# Side-chain changes in a minibinder against RuvC

The target is the crossover junction endodeoxyribonuclease RuvC from Bradymonadales, a member of the enzyme family that resolves Holliday junctions. Its site is largely helical, bordered by strands and loops, and combines nonpolar patches with charged side chains.

Target sequence: MLVLGIDPGSRYTGYGVVRKNGSELVYVASGRINAARAGELSARLPVIYEGIREIIETYTPEQCAVESIFFAKNAMSSLKLGHARGVALLALSMADIPLSEYPPTSIKQAVAGHGHAKKDEVQQMVKLTLKLRGELAEDAADALAVAICHCQFAGFAERLR

Starting binder, 63 residues: DEEERRREEAFDAARREWLNILLGPLGDLLAAVGPGGPLTPEQQAEKERLQEQMKEAIKRLLQ

Predicted starting complex, target first:
Amino acid sequence: MLVLGIDPGSRYTGYGVVRKNGSELVYVASGRINAARAGELSARLPVIYEGIREIIETYTPEQCAVESIFFAKNAMSSLKLGHARGVALLALSMADIPLSEYPPTSIKQAVAGHGHAKKDEVQQMVKLTLKLRGELAEDAADALAVAICHCQFAGFAERLR
Amino acid sequence: DEEERRREEAFDAARREWLNILLGPLGDLLAAVGPGGPLTPEQQAEKERLQEQMKEAIKRLLQ
């Protein structure tokens, strides 16, 4: 089972692709879509959309996952995140792939064993879980964490068969 | 060389144990109630027991 995780952002959108083989998780790909170079938000949104579409065409994931939204109090960054997330969801939805959303606490629980894990703990556990060496961009690590979390929930459904 | 192989084998064993808990009993529990779903007291106790097992596996992974 091939899973695409997405970490939306107006400047950088992270992606991670993981294959689940029974009790094994295999790293396939990760990176980020750099929309910051496009300038204004109106130019960034198409970059995010096309970037996700290209990733789907390249890897042909069977399922995808995104982190659930939390509204930050009085934050303009929440609005920019909302636009980026909306475009990401559009690209994923139009691909007709099963899409799941997970709260940050569920993602942290899945990857680091508790719901209050710090960012560096999550990144370290992503690397260990997927047997990755070297530097891993924060956005890519976050996207891989979403994919790992989805693999946890998908495993139950597979065993019922 | 042989010491490095032993460390790699120990890491792989700890990682498999971690994945077995993550994708097995803990995954089953969480999937039955859905992401962020409410847990009964019995389910909460089982979750906490599994979380302790995962903390032990994480310690071995980090060694």

The binder engages the site mainly through its first helix, supported by a loop and a second helix. Each mutant is built on, and compared with, the best design so far, called the reference. All structures and binding changes described here are computational predictions rather than observations.

## L19→E

In silico, the affinity of the L19→E mutant declines sharply relative to the reference. Binder L19, in the first helix, rests against target E24 and L25, whereas the mutant has no reliable pose. Glutamate probably sacrifices nonpolar packing while repelling E24.

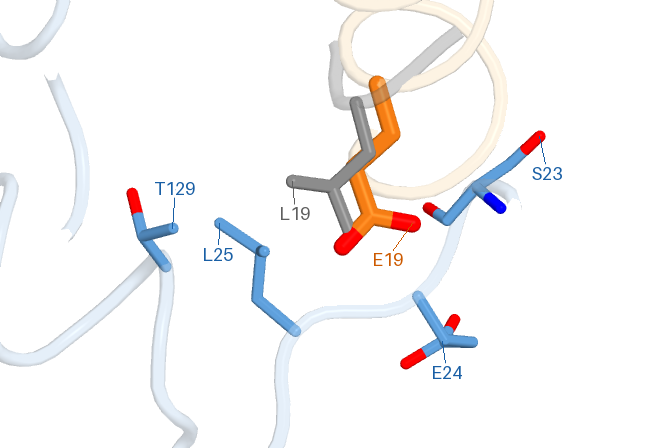
L19→E laid onto the reference pose, with the old side chain gray, the new one orange and target S23, E24, L25 and T129 blue. The close-ups each come from a single predicted structure, whose polar contacts are dashed; the text follows the consensus of the predictions, so the two can differ.

## L23→V

Relative to the reference, L23→V greatly weakens the predicted association. Binder L23 nestles among target K20, S23, L25, C151 and Q152, and its backbone hydrogen-bonds to R159. The mutant cannot be placed with confidence; valine, shorter and β-branched, may underfill this pocket.

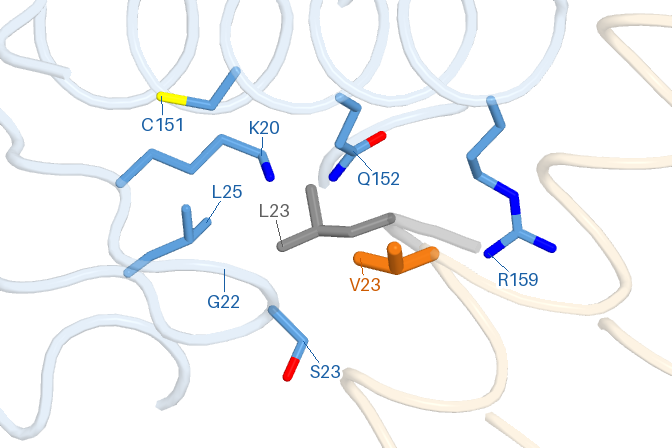
L23→V among target K20, S23, L25, C151 and Q152.

## D12→N

The computed effect of D12→N is unfavorable for binding. Binder D12 forms a salt bridge with target K131, and the mutant's pose is uncertain. Since asparagine is similar in size but neutral, the charge is probably what matters.

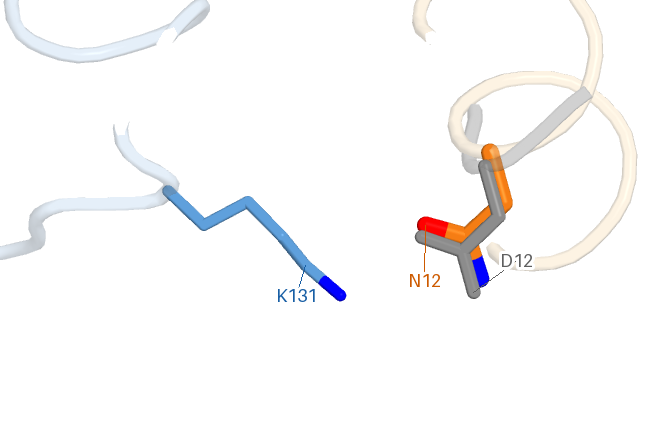
D12→N beside target K131.

## F11→N

The modelled affinity of F11→N falls below that of the reference. Early in the first helix, binder F11 covers target L128. No dependable complex emerges with asparagine, whose small polar amide is presumably a poor partner for leucine.

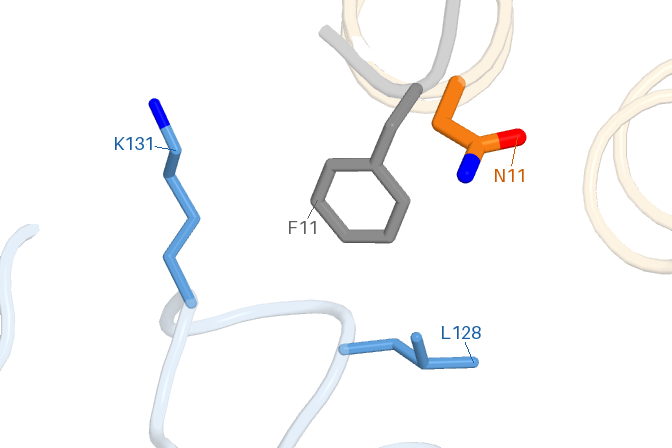
F11→N with target L128 and K131.

## A31→V

Compared with the reference, A31→V is predicted to loosen the association considerably. Binder A31, late in the first helix, lies against target F153 and F156. The mutant's placement is unresolved, but valine's extra bulk may crowd these rings.

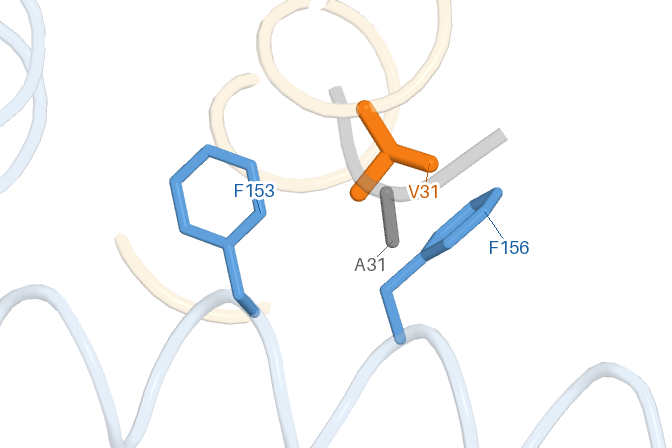
A31→V facing target F153 and F156.

## L26→S

For L26→S, the predicted effect on binding is unfavorable. Binder L26 only grazes target Q109 and Q152, and the mutant lacks a trustworthy pose, so contacts explain little. Leucine may instead stabilize the binder's own fold.

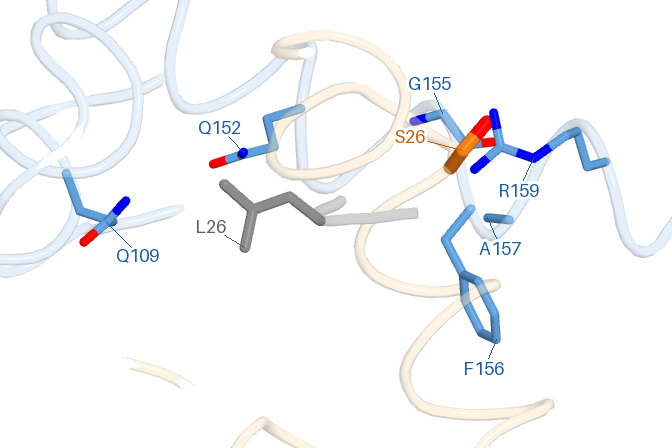
L26→S overlaid on the reference pose near target Q109, Q152 and F156.

## G24→D

In silico, affinity drops steeply with G24→D. Binder G24 makes only marginal contact with target R159. Although aspartate could in principle pair with arginine, no convincing pose results, perhaps because this position leaves little room for a side chain.

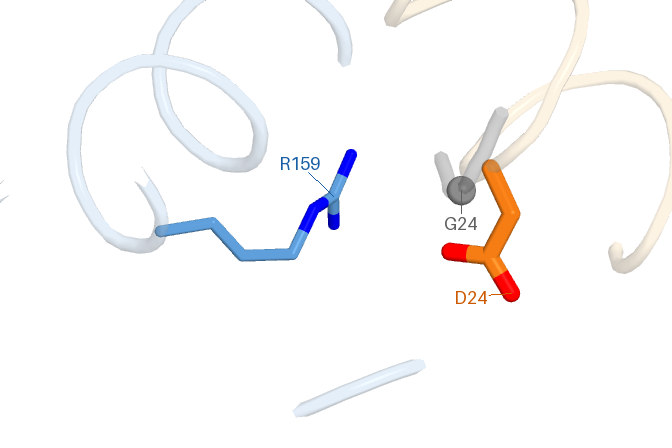
G24→D beside target R159.

## A32→K

Relative to the reference, still the starting design, A32→K strengthens the predicted association. Binder A32 scarcely reaches target F156, whereas lysine lies against the ring, plausibly through its methylene groups. Binder L22 also gains packing with target Q152. The change is carried forward.

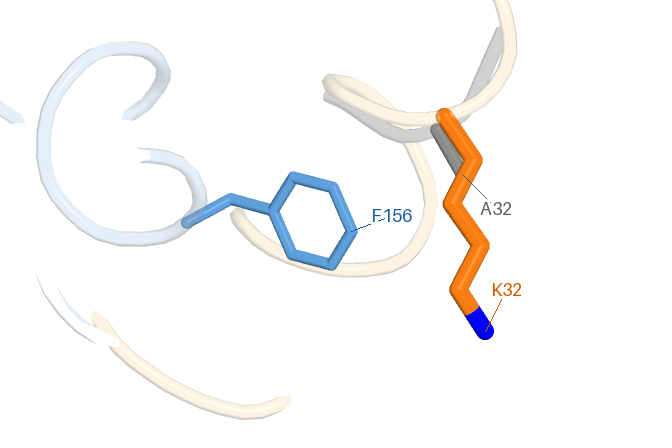
A32→K beside target F156.

## R16→Y

The modelled effect of R16→Y on binding is strongly unfavorable. Binder R16 merely brushes target E24, and the mutant has no reliable placement. Losing a longer-range attraction to E24 may contribute, but so slight a contact does not explain the size of the decline.

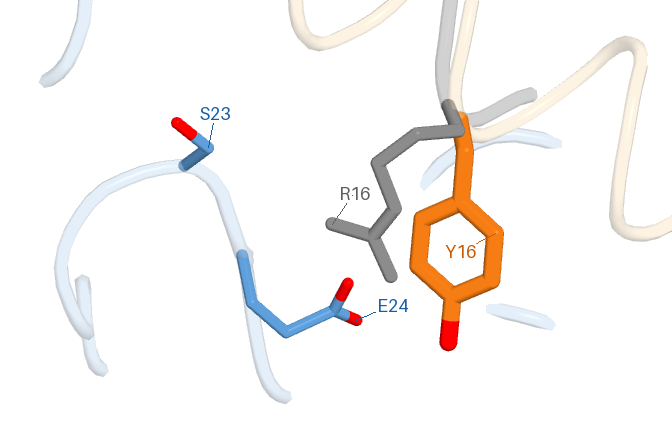
R16→Y near target S23 and E24.

## G27→N

The computed affinity of G27→N declines against the reference. Binder G27 hardly meets target Q152 and F156; asparagine contacts F156 and makes a backbone hydrogen bond to R159.

The pose shifts, however. Binder F11 and R15 gain contacts with target R133 and L128, respectively, while binder D12 loses its salt bridge to target K131 and binder W18 leaves target V111 and G113. These losses appear to outweigh the gains.

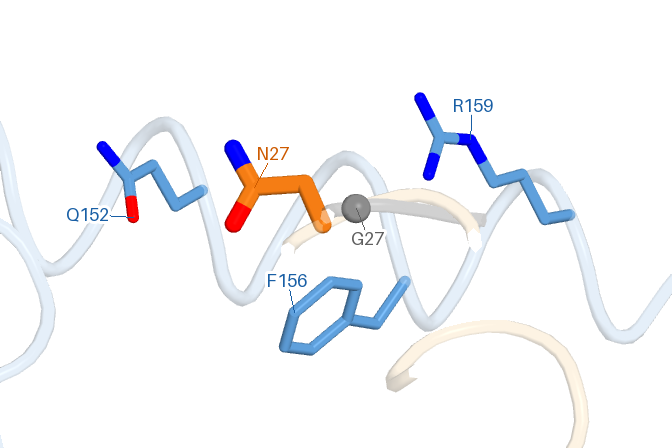
G27→N with target Q152, F156 and R159, the old binder laid onto the new pose.

## L22→M

Against the reference, L22→M is predicted to tighten the association. Midway along the binder's first helix, methionine retains leucine's packing and backbone hydrogen bond with target Q152, but not its contact with A110. Binder W18, N20 and D28 also lose contacts with target A112, S23 and F156, respectively. The contacts thus leave the gain unexplained. This mutant becomes the reference.

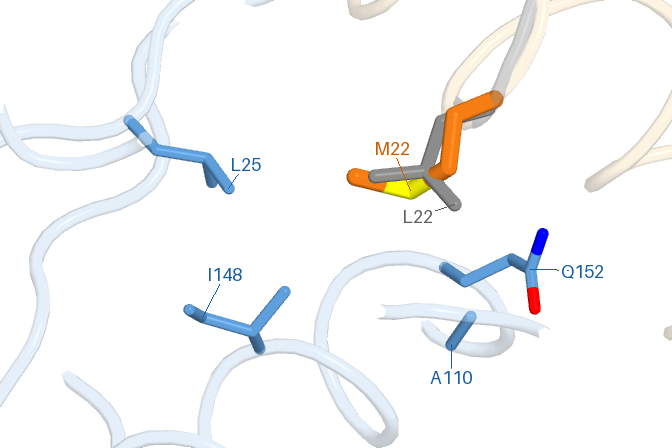
L22→M among target L25, A110, I148 and Q152.

## E48→D

The expected effect of E48→D on binding is roughly neutral. Neither side chain at this second-helix position contacts the target consistently, and the charge is conserved, which probably explains the tolerance. The reference keeps E48.

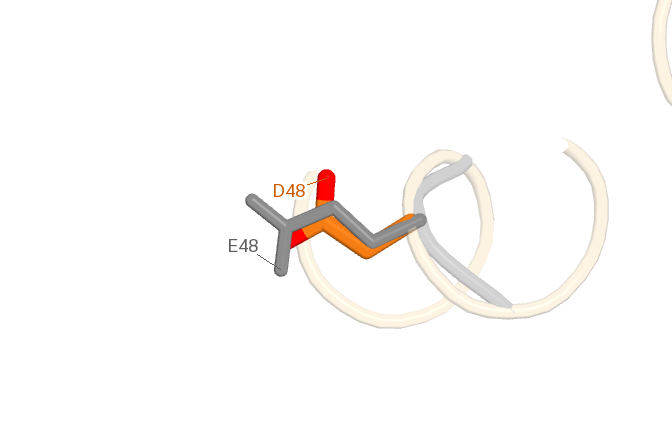
E48→D, with no target residue close enough to be drawn.

## W18→S

In silico, the W18→S mutant's affinity falls far below the reference. Binder W18 presses against target V111 and M125 and hydrogen-bonds to T129. Serine yields no credible pose, probably because it matches neither the indole's broad surface nor its reach.

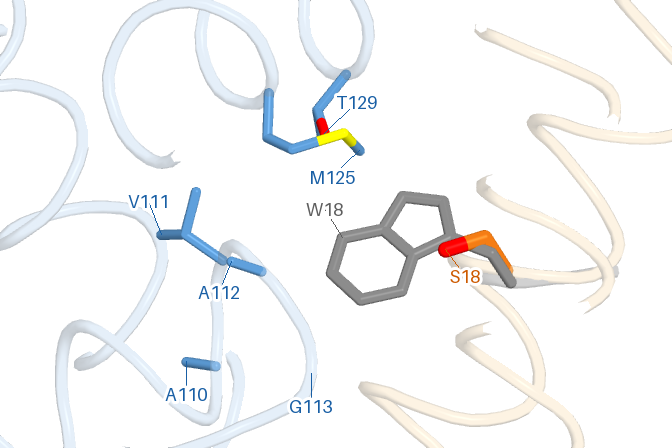
W18→S among target V111, A112, M125 and T129.

## L19→F

Relative to the reference, L19→F markedly weakens the modelled association. Binder L19 contacts target L25, and the mutant's pose is uncertain. Taken with the glutamate result, this suggests that the position needs leucine's size and shape as well as its nonpolar character.

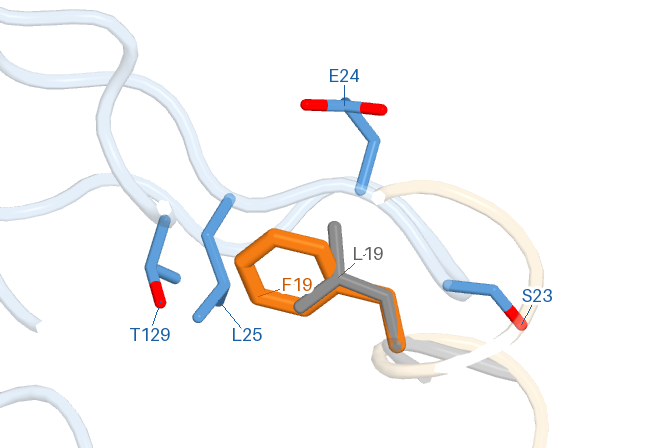
L19→F overlaid on the reference pose near target S23, E24, L25 and T129.

## I58→M

For I58→M, the computed effect on binding is favorable. Both side chains reach from the binder's second helix to target M125, so the contact differences lie elsewhere: binder W18 trades target V111 for A112, and binder M22 gains target A110 and I148. The flexible methionine may let the first helix seat more closely. The change is retained.

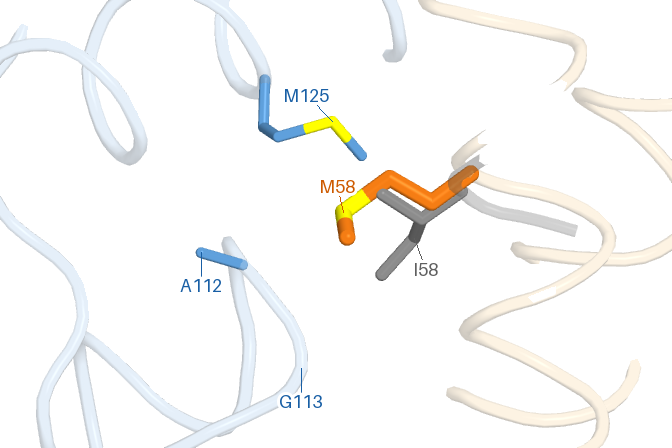
I58→M with target A112, G113 and M125.

## M22→P

Predicted affinity declines severely with M22→P. Binder M22 fits against target A110, I148 and Q152, whereas proline only skims A110 and Q152 and lacks the backbone hydrogen bond to the latter. Binder W18 loses target G113, and binder D28 loses its salt bridge to target R159. New contacts from binder A31 and P35 evidently do not compensate. Proline may also distort the helix.

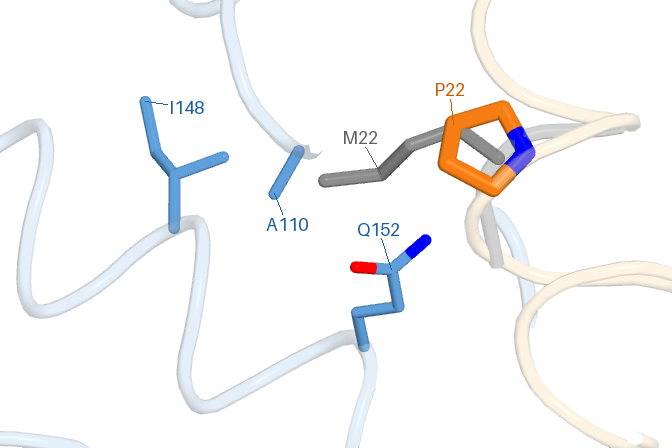
M22→P with target A110, I148 and Q152.

## M22→L

Compared with the reference, the reversion M22→L greatly weakens the predicted association. Leucine preserves the contacts with target A110 and Q152 but misses I148, suggesting that methionine's reach matters. This penalty exceeds the earlier gain from L22→M, perhaps because the I148 contact appears only once binder M58 is present.

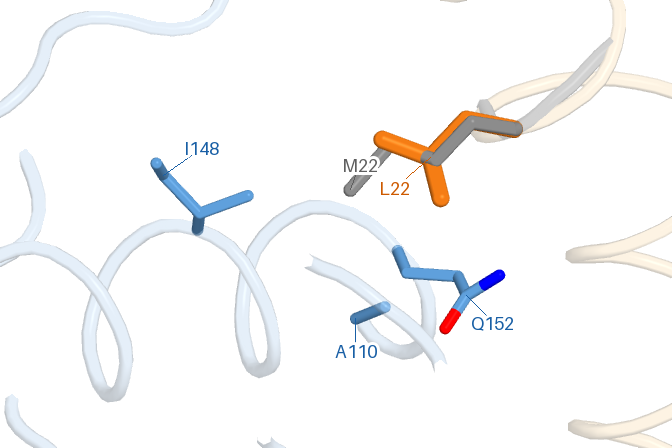
M22→L with target A110, I148 and Q152.

## D28→Q

The modelled effect of D28→Q is about neutral for binding. Binder D28 forms a salt bridge with target R159, while glutamine leans on target F156 instead, so one interaction may offset the other. The reference keeps D28.

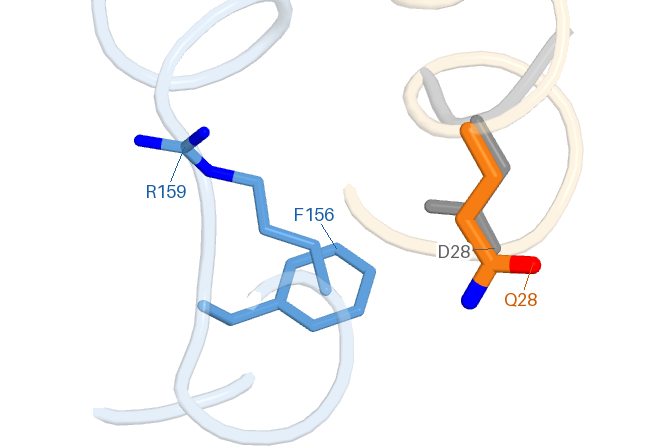
D28→Q near target F156 and R159.

## L22→M/A32→K/I58→M

The best design overall carries L22→M/A32→K/I58→M. It is predicted to bind far better than the starting design, and its interface is modelled with confidence.

Final sequence: DEEERRREEAFDAARREWLNIMLGPLGDLLAKVGPGGPLTPEQQAEKERLQEQMKEAMKRLLQ

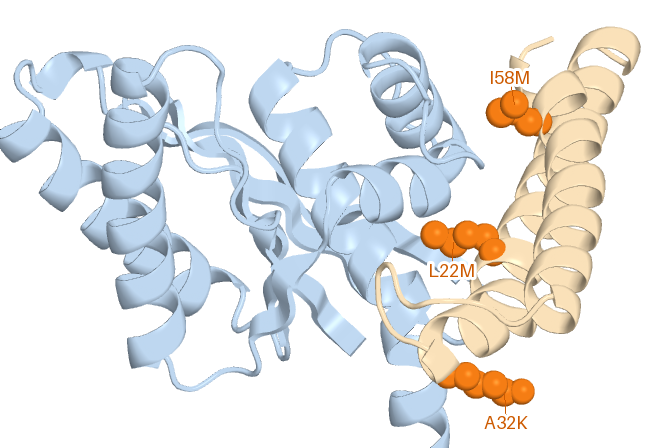
The final complex, with the target pale blue, the binder pale orange and the side chains of L22→M/A32→K/I58→M as orange spheres.

The predictions favor a closely fitted nonpolar face on the binder's first helix: aromatic F11 on target L128, bulky W18 on target M125, leucines at 19 and 23 around target L25, and a long, flexible M22 reaching target A110, I148 and Q152. Methionine is also preferred to isoleucine at binder position 58, against target M125. Lysine is favored over alanine at 32, although its contact with target F156 is not evident in the final interface.

Complementary charges border this face. Binder D12 appears to need its charge opposite target K131, whereas binder D28 tolerates glutamine. Binder R15 pairs with target E24 in both the starting and final designs, but its contribution is untested.

The predictions disfavor small or polar replacements for the large nonpolar residues, added bulk at binder L19, G24, G27 and A31, and proline at 22. They also argue for keeping binder R16 and L26, whose light contacts understate the cost of the substitutions tried there.